The most distinctive residue at this binding site is an arginine. Most of its neighbors are leucines, valines and alanines on the surface of packed helices, so a binder here has to cover a largely greasy patch and also deal with one strong positive charge. The target is a response regulator transcription factor from Actinomycetes, and the sequence shown may be only one domain of it. Response regulators help bacteria turn signals into changes in gene activity.

Target sequence: MEHLDSGGGLGLSTRDLAVLGMLASGADIAQIASALNYSGRTIKNIIHGITNTLGVNNRTQAVAYVVRAGLL

The binder is an antibody Fv, a heavy and a light variable domain, numbered here sequentially along each chain.

Starting design: VH: QVHLQQSGAELLRPGTSVKMSCKASGYTSTVYLMGWTKQRPGHGLEWIGDILPNNGYINYNEKFKGKATLTADKSSSTAYMQFSSLTSEDSAIYYCARTEVDFVRGGKKAYWGQGTSVTVSS VL: DIILTQDELSNPVTSGESVSISCRSSKSLLTRIGYNLLNWFLQRPGQSPQLLIYLASKRASGVSDRFSGSGSGTDFTLEISRVKAEDVGVYYCQQVRELPLTFGGGTKLEIK

Backbone model:
């Protein structure tokens, strides 16, 4: 299991940022799951966690949010 | 370094439409937003909207819905903004701006075009 | 819409002095994840805007360390140390906390 080196309870983890980067590049859930060696269900759960953390409604809004804000 | 080249100045009549372009060149990131901003003397800067070209996700300022149409052509690295039903209040300088985020190294970069001057004569 | 208010500088600034530019927001720009979603831009005469500061306090790539941003919630400050002629222009704050994105009215910096 890959160690997550996140900045704490209020931020996005390294895993979350990897998922967001692939979404922003146009990858679908199956492609992300394959690239990160997770199931599609696990990727959906990660995306749901990201959207809840950012307070947005979907993964497209999450990508736009992070890019506009420069949260990296 | 990314460079944004905007299309040339436009002199237009009321009631017509205009489509302006913003072409990116140079070394570029794959993750970016292309935004558009209006500047008139005495009115500061107004955000019109932005587009996430990889998936076509678009957000408009409500003030410009129905007025502005944003599109992008990924193959030519060009973003477009079309204004319809022009009035004298549309006379302004219009900037495109590209916001990039590096998901690997971190950091935010912003690039702005030189502006397209639009004059709507009555 | 979130309204950003910037005060005017009362006098031109002497080269080499420090100056503070304020931006006040009608709504908190602090997010649930602990970041303040405010940008600062400089527009030099005849030029396009240039990003100076994002997340209220982080300098954009290539921006001089003479620029620093501070503040949280509704009150924000851009400080410019050792002001130079190249700093002349209009400074805008911008919020990216919610749509529509909005700018302050601008603060003009002049050097005497």
């Amino acid at each position: 299991m890959e160690h997550l080196d996140s900045g704490g309870g209020l931020g996005l983890s390294t895993r979350d940022l990897a998922v967001l980067g692939m979404l922003a590049s146009g990858a679908d859930i199956a492609q992300i799951a394959s690239a990160l060696n997770y199931s599609g269900r696990t990727i959906k759960n990660i995306i749901h966690g990201i959207t809840n953390t950012l307070g947005v409604n979907n993964r497209t809004q999450a990508v736009a949010y992070v890019v506009r804000a420069g949260l990296l | 370094q990314v460079h944004l080249q905007q299309s040339g100045a436009e002199l237009l009549r009321p009631g017509t439409s205009v489509k302006m372009s913003c072409k990116a060149s140079g070394y570029t990131s794959t993750v970016y937003l292309m935004g558009w901003t209006k500047q008139r003397p005495g009115h500061g800067l107004e955000w019109i909207g932005d587009i996430l070209p990889n998936n076509g996700y678009i957000n408009y300022n409500e003030k410009f819905k129905g007025k502005a149409t944003l599109t992008a052509d990924k193959s030519s690295s060009t973003a477009y903004m079309q204004f319809s039903s022009l009035t004298s209040e549309d006379s302004a300088i219009y900037y495109c701006a590209r916001t990039e985020v590096d998901f690997v190294r971190g950091g935010k970069k912003a690039y702005w075009g030189q502006g397209t001057s639009v004059t709507v004569s009555s | 819409d979130i309204i950003l208010t910037q005060d005017e500088l009362s006098n031109p600034v002497t080269s080499g002095e420090s100056v503070s530019i304020s931006c006040r927001s009608s709504k908190s720009l602090l997010t649930r994840i602990g970041y303040n979603l405010l940008n600062w831009f400089l527009q030099r005469p005849g030029q396009s805007p240039q990003l100076l500061i994002y997340l209220a306090s982080k300098r954009a790539s290539g921006v001089s360390d003479r620029f620093s941003g501070s503040g949280s919630g509704t009150d924000f400050t851009l400080e410019i140390s050792r002001v130079k002629a190249e700093d002349v222009g209009v400074y805008y704050c911008q919020q990216v906390r919610e749509l529509p994105l909005t700018f302050g009215g601008g603060t003009k910096l002049e050097i005497k």

Structures and outcomes alike were computed: a structure prediction model scored each interface, and nothing was measured. Whether any of these designs really binds is unknown.

The arginine is target R68. In the starting model, heavy D50 formed a salt bridge with it, while heavy L33 and light V96 and L101 packed against it. Heavy F103 covered target L20, G21 and L72, and heavy Y57 lay over T60, Q61 and A64. On the light chain, L37 met target Y65 and A69. Changes were tried one variant at a time, each on the best design so far.

The first variant changed heavy K to W at position 108, in the third heavy-chain loop (CDR-H3). The lysine side chain hydrogen-bonded to the backbone of target R68 and packed on G70. The variant scored above the starting design and became the best design so far. The tryptophan hydrogen-bonded to the backbone of V67 instead, and covered A69 as well as G70. A few contacts elsewhere were lost, including heavy L52 on V63, so the likely gain is the broad aromatic surface laid over a nonpolar stretch.

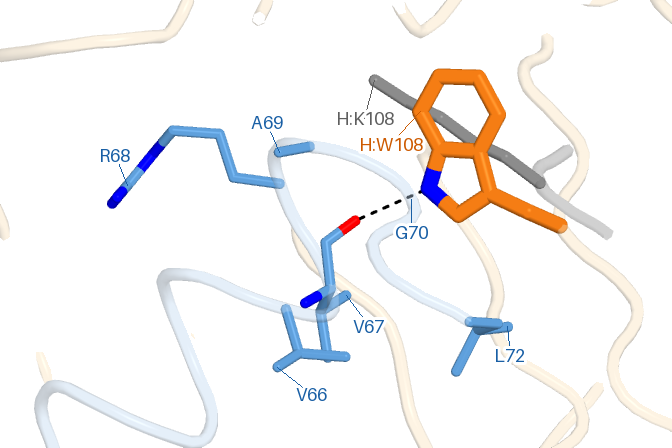
Heavy K to W at position 108, with the old side chain in gray, the new one in orange and target residues including V67, A69 and G70 in blue. In every panel, a dashed line is a polar contact in that particular model; the text goes by what most predictions agree on, which may be fewer bonds.

Next came heavy D to I at position 50, in CDR-H2. This was the aspartate in the salt bridge with target R68. The change is computed to be strongly unfavorable, and D50 stayed. Isoleucine made no steady contact with the target, and the whole binder shifted in the model, with heavy L52 and N55 picking up new contacts on V63, A64 and T60. Those did not make up the difference, probably because isoleucine has no charge to offer the arginine.

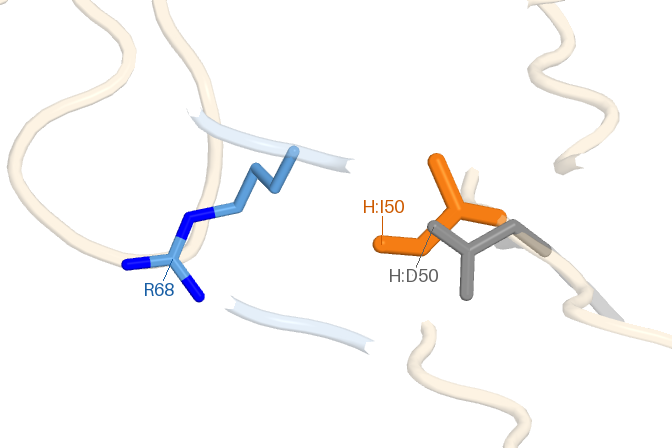
Heavy D to I at position 50, drawn with target R68.

Another variant changed heavy L to V at position 33, in CDR-H1, where the leucine packed on target V67 and R68. Predicted binding was greatly reduced, and the leucine was kept. The model could not place the valine reliably, so there are no new contacts to read. Valine is just as nonpolar but smaller, which suggests that the leucine's size matters here.

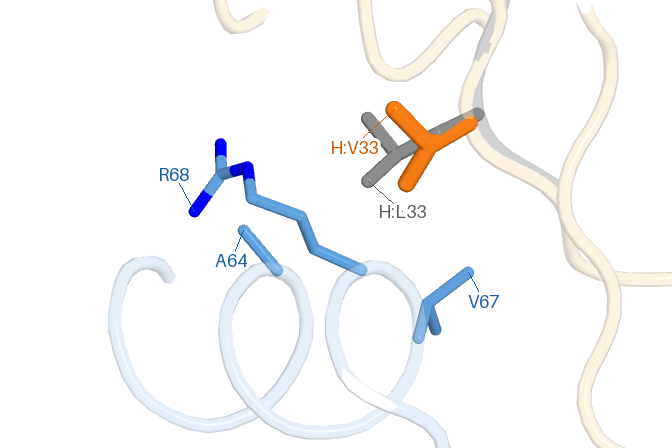
Heavy L to V at position 33, the variant laid onto the earlier design's pose, with target A64, V67 and R68.

On the light chain, L became F at position 101, in CDR-L3. The leucine lay against target R68. The phenylalanine variant scored far below the best design so far and was dropped. Its position was too uncertain to interpret, but the added bulk may simply not fit in that spot.

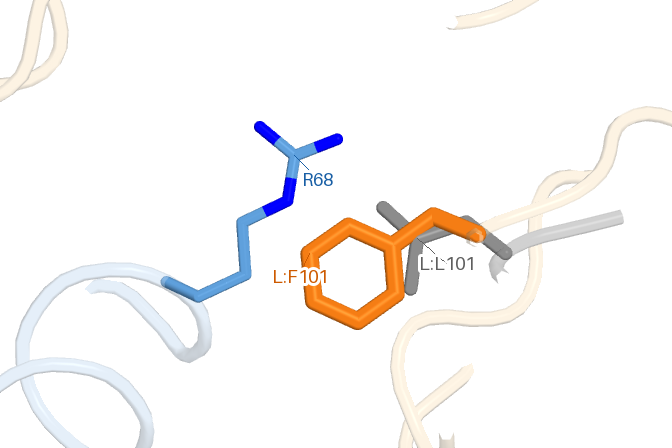
Light L to F at position 101, drawn with target R68.

Heavy Y was then changed to Q at position 57, in CDR-H2. The tyrosine covered target T60, Q61 and A64. The change is predicted to be highly deleterious, so Y57 remained. Glutamine still packed on T60 but lost Q61 and A64. It is smaller and has no aromatic ring, so it likely covers too little of this surface.

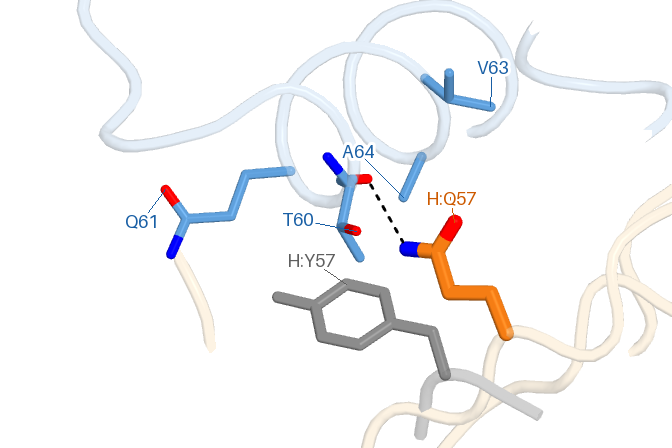
Heavy Y to Q at position 57, with target T60, Q61, V63 and A64.

The following variant carried two changes: heavy G to I at position 107, in CDR-H3, and light L to D at position 101. The glycine only grazed target L72, while the leucine packed on R68. Together they are computed to be very unfavorable, and neither was carried forward. Neither new side chain was placed with confidence, so the contacts cannot explain the drop or divide the blame.

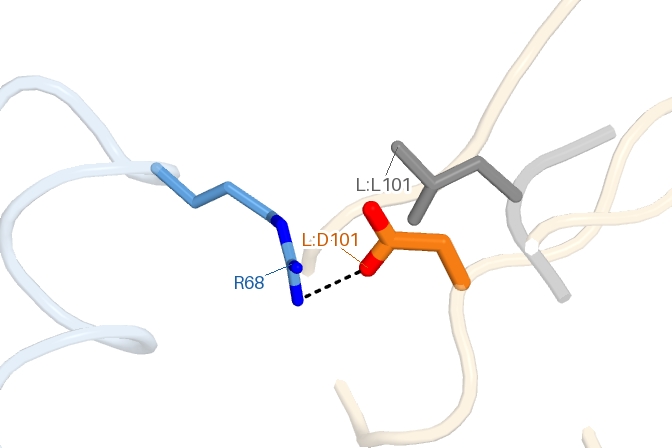
Light L to D at position 101, drawn with target R68.

Heavy F to L at position 103, in CDR-H3, came next. In the best design so far, this phenylalanine reached across target L17, L20, G21, V66, V67 and L72, the widest set of contacts made by any one residue. Predicted binding was reduced, and the phenylalanine stayed. Leucine managed only light touches on G21 and S25. Heavy L52 and light L55 gained contacts with V63 and L71, but a smaller side chain without a ring probably leaves much of the greasy surface uncovered.

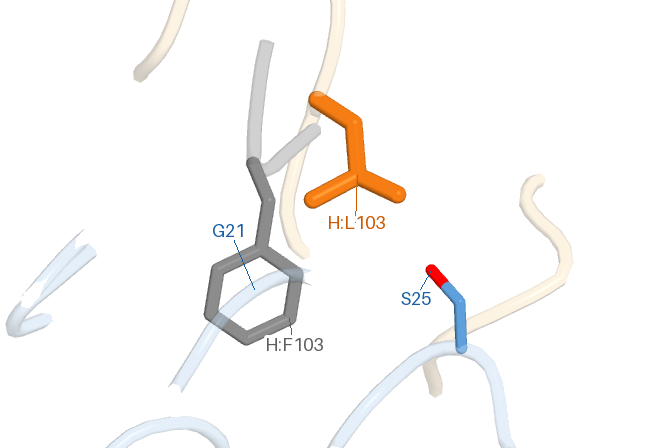
Heavy F to L at position 103, the old binder laid onto the new pose, with target G21 and S25.

Another pair joined heavy Y to G at position 57 with light T to P at position 31, in CDR-L1. The tyrosine held its place over T60, Q61 and A64, while the threonine made only a slight contact with target Y65. The pair scored far below the best design so far and was set aside. Glycine kept just a faint touch on T60, proline made no steady contact, and the binder shifted, costing heavy F103 its contacts with L20 and V66 and heavy W108 its contact with A69. Losing the tyrosine's bulk is a plausible cause, though the proline cannot be ruled out.

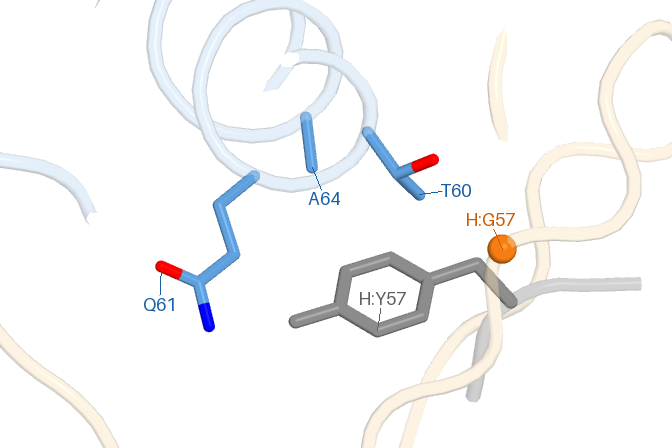
Heavy Y to G at position 57, with target T60, Q61 and A64.

Two heavy-chain changes followed: L to D at position 52, in CDR-H2, and G to A at position 107. In the best design so far, the leucine lightly touched target V63 and the glycine lightly touched L72. The pair is predicted to be strongly deleterious, and both original residues were kept. Neither replacement was positioned reliably. A charged aspartate facing a nonpolar valine is a reasonable suspect, but the two changes were not separated.

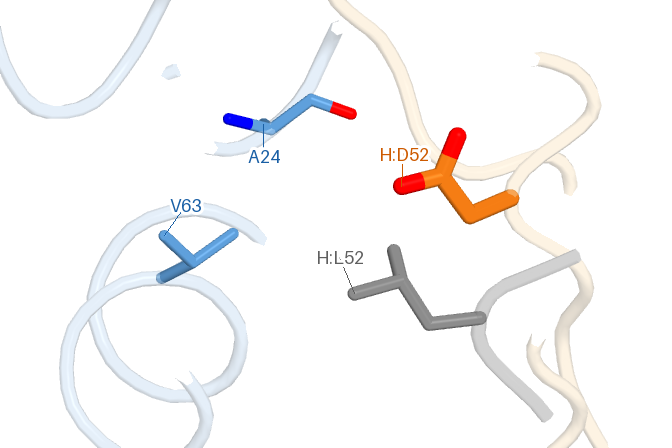
Heavy L to D at position 52, with target A24 and V63.

The next variant also made two heavy-chain changes, L to I at position 33 and F to Y at position 103. The leucine packed on target V67 and R68, and the phenylalanine had its broad set of contacts from L17 to L72. Predicted binding fell sharply, and the best design so far did not change. The model gave no trustworthy placement for either residue, so this result does not show which change did the harm.

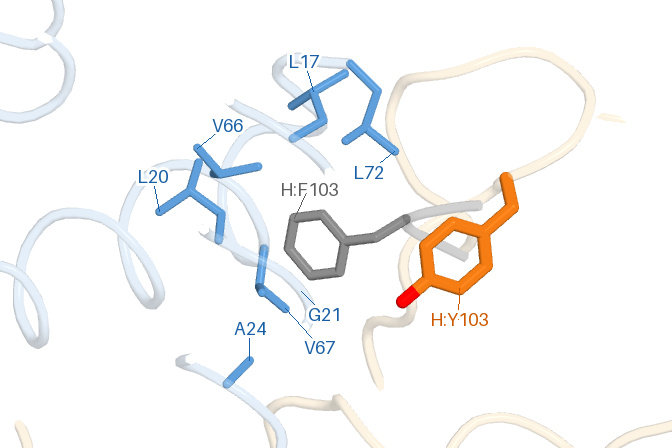
Heavy F to Y at position 103, the variant laid onto the earlier design's pose, with target residues including L17, L20, G21, V66 and L72.

Two more changes in CDR-H3 were made together: heavy R to E at position 105 and heavy G to E at position 107. The arginine had no steady contact with the target, and the glycine only brushed L72. This variant scored above the best design so far and replaced it. Yet the contacts hardly moved: E105 still touched nothing steadily, and E107 brushed L72 as the glycine had. The loop had become more negative, which may matter, but the contacts do not explain the gain or show which glutamate deserves credit.

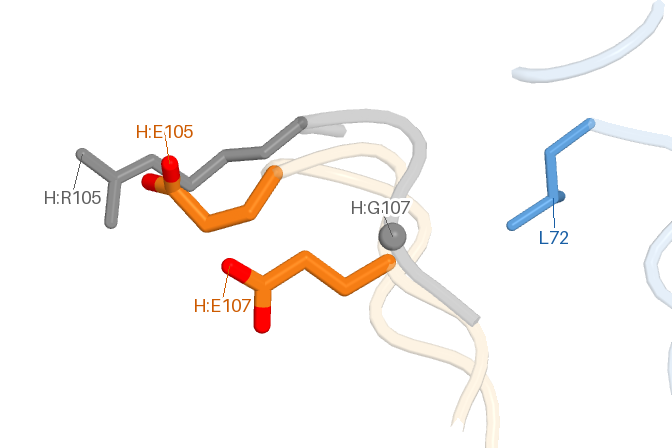
Heavy G to E at position 107 and heavy R to E at position 105, drawn with target L72.

On the light chain, L to R at position 37, in CDR-L1, was paired with L to G at position 101. The first leucine packed on target Y65 and A69, the second on R68. The pair is computed to be highly unfavorable, and both leucines were retained. Neither new residue had a dependable position. Arginine brings a positive charge to a mostly nonpolar area and glycine removes a side chain altogether; either could be to blame.

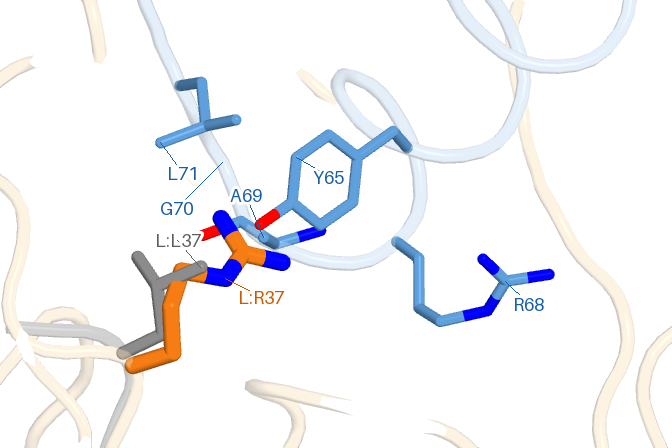
Light L to R at position 37, the variant laid onto the earlier design's pose, with target Y65, R68, A69, G70 and L71.

Heavy F to L at position 103 was tried again, now with both glutamates in place. The phenylalanine still covered target L17, L20, G21, V66 and L72. The change is predicted to be severely deleterious in this setting, and F103 stayed. This time the model could not settle on a position for the leucine. The likely reason is the same as before: too little side chain for a wide greasy surface.

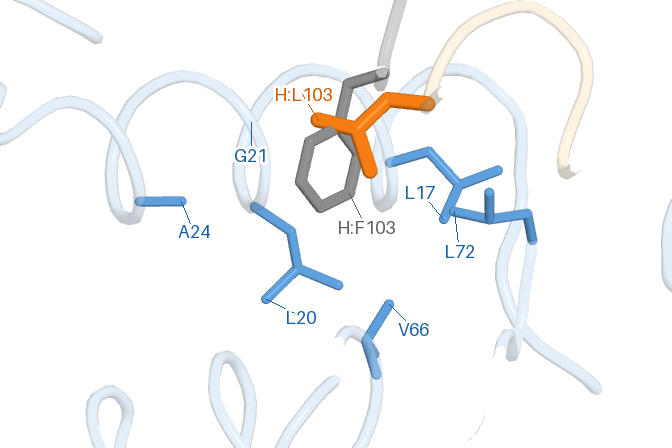
Heavy F to L at position 103, the variant laid onto the earlier design's pose, with target residues including L17, L20, G21, V66 and L72.

A variant spanning both chains changed heavy W to Q at position 108 and light L to M at position 37. The tryptophan hydrogen-bonded to the backbone of target V67 and packed on A69 and G70, and the leucine lay on Y65 and A69. It scored far below the best design so far, so neither change was kept. Methionine held both of the leucine's contacts. Glutamine hydrogen-bonded to the backbone of R68 but lost the packing on A69 and G70, and the binder shifted, with heavy V31 leaving A24. The missing aromatic surface is the likelier cause, though the pair was never split.

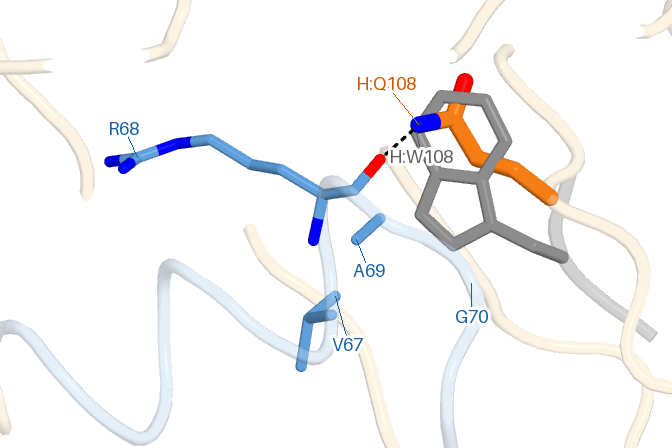
Heavy W to Q at position 108, the old binder laid onto the new pose, with target V67, R68, A69 and G70.

Heavy N was changed to I at position 55, in CDR-H2, where the asparagine only skimmed target T60. Predicted binding was improved, and this variant became the best design so far. Isoleucine packed on A24 and V63, while heavy L52 gained V67 and heavy N54 gained S25. Two hydrogen bonds to the target's backbone were lost, from heavy N54 to A24 and from heavy T99 to V67. The new nonpolar contacts seem to have outweighed them.

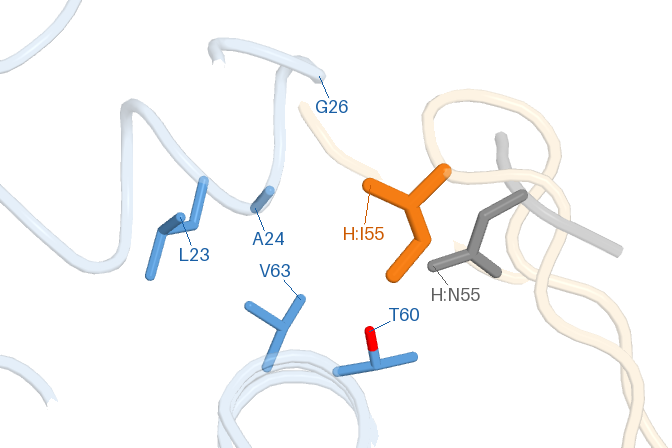
Heavy N to I at position 55, with target L23, A24, G26, T60 and V63.

One position along, heavy G became D at position 56. The glycine had no steady contact with the target. The change is predicted to be neutral, and the glycine was kept. Aspartate made no steady contact either, which fits a side chain with little part in the interface.

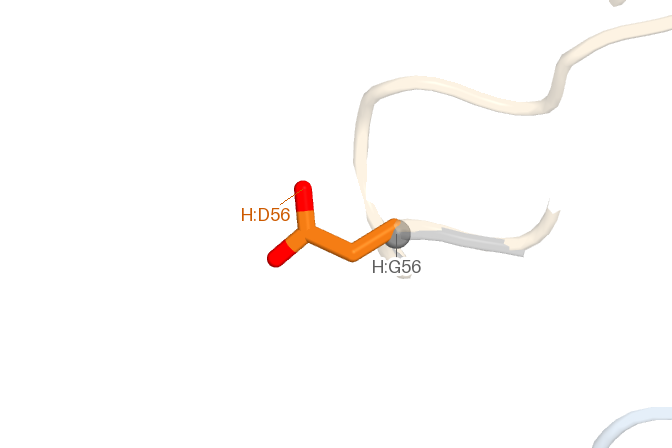
Heavy G to D at position 56, with no target residue close enough to be drawn.

Heavy N to W at position 59, also in CDR-H2, put a large aromatic where an asparagine had just brushed target R68. The change is computed to be very unfavorable, and N59 remained. The tryptophan did pack on T60, A64 and R68, but heavy L52 lost V67, I55 lost V63 and Y57 lost Q61. Its bulk probably crowded neighbors that were already well placed.

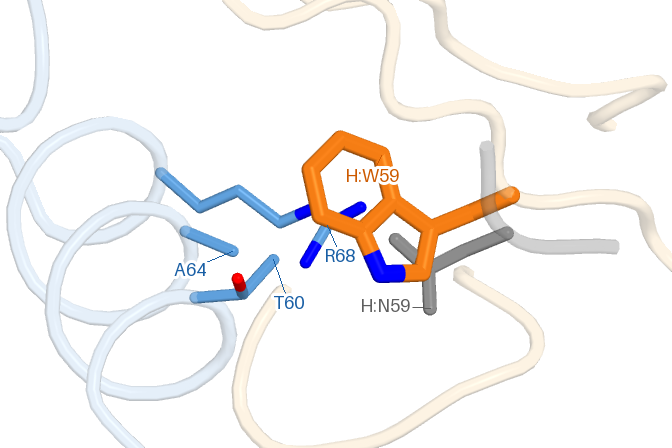
Heavy N to W at position 59, with target T60, A64 and R68.

Another light-chain pair changed L to V at position 29, in CDR-L1, and L to V at position 101. Residue 29 made no steady contact with the target, while L101 packed on R68. Predicted binding was essentially unchanged, and both leucines were kept. V29 still made no steady contact, and V101 only grazed R68. Valine is a little smaller but equally nonpolar, which may be why the swap was tolerated.

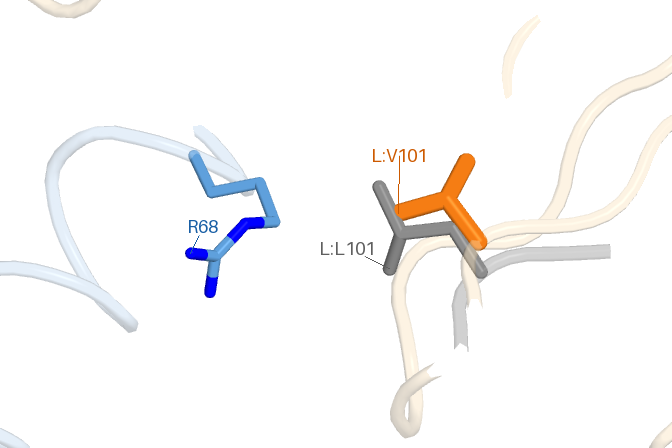
Light L to V at position 101, drawn with target R68.

The best design overall was therefore the one with heavy W108, E105, E107 and I55. It scored far above the starting design, and its interface was modeled with confidence.

Final design: VH: QVHLQQSGAELLRPGTSVKMSCKASGYTSTVYLMGWTKQRPGHGLEWIGDILPNIGYINYNEKFKGKATLTADKSSSTAYMQFSSLTSEDSAIYYCARTEVDFVEGEWKAYWGQGTSVTVSS VL: DIILTQDELSNPVTSGESVSISCRSSKSLLTRIGYNLLNWFLQRPGQSPQLLIYLASKRASGVSDRFSGSGSGTDFTLEISRVKAEDVGVYYCQQVRELPLTFGGGTKLEIK

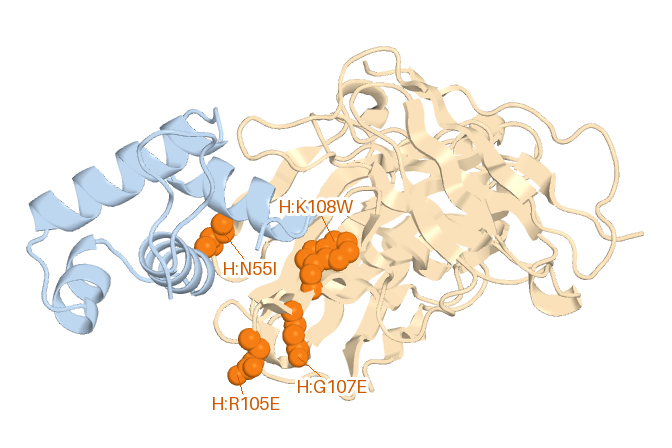
The whole final complex, with the target in pale blue, the binder in pale orange and the side chains that differ from the start as orange spheres.

What do the predictions favor against this target? First, an acid for R68. Heavy D50 filled that role throughout, and isoleucine in its place cost a great deal. Nonpolar side chains of the right size belong beside the same arginine. Heavy L33 did not tolerate valine, and isoleucine failed there alongside another change. At light position 101, phenylalanine was poor on its own, valine was tolerated in a pair, and the pairs containing aspartate or glycine did badly.

Second, aromatic side chains for the broad surfaces. Heavy F103 covers the patch from L17 to L72, and leucine fell short there twice. Heavy Y57 covers T60, Q61 and A64, where glutamine was not enough. Heavy W108 improved on lysine over A69 and G70, though glutamine there was tested only beside a second change. More bulk is not always better: tryptophan at heavy position 59 made contacts of its own while its neighbors lost theirs.

Third, a nonpolar side chain at heavy position 55, where isoleucine reached A24 and V63. Polar or charged replacements at heavy L52 and light L37 look risky, although each was tested only in a pair. Heavy position 56 seems to matter little. The glutamates at heavy 105 and 107 helped together, for reasons the contacts do not reveal, and alanine or isoleucine at 107 appeared only in pairs that failed.

In short, the predictions favor keeping the acid on R68, covering the greasy helices with well-fitted nonpolar and aromatic side chains, and avoiding changes that shrink those residues or crowd their neighbors.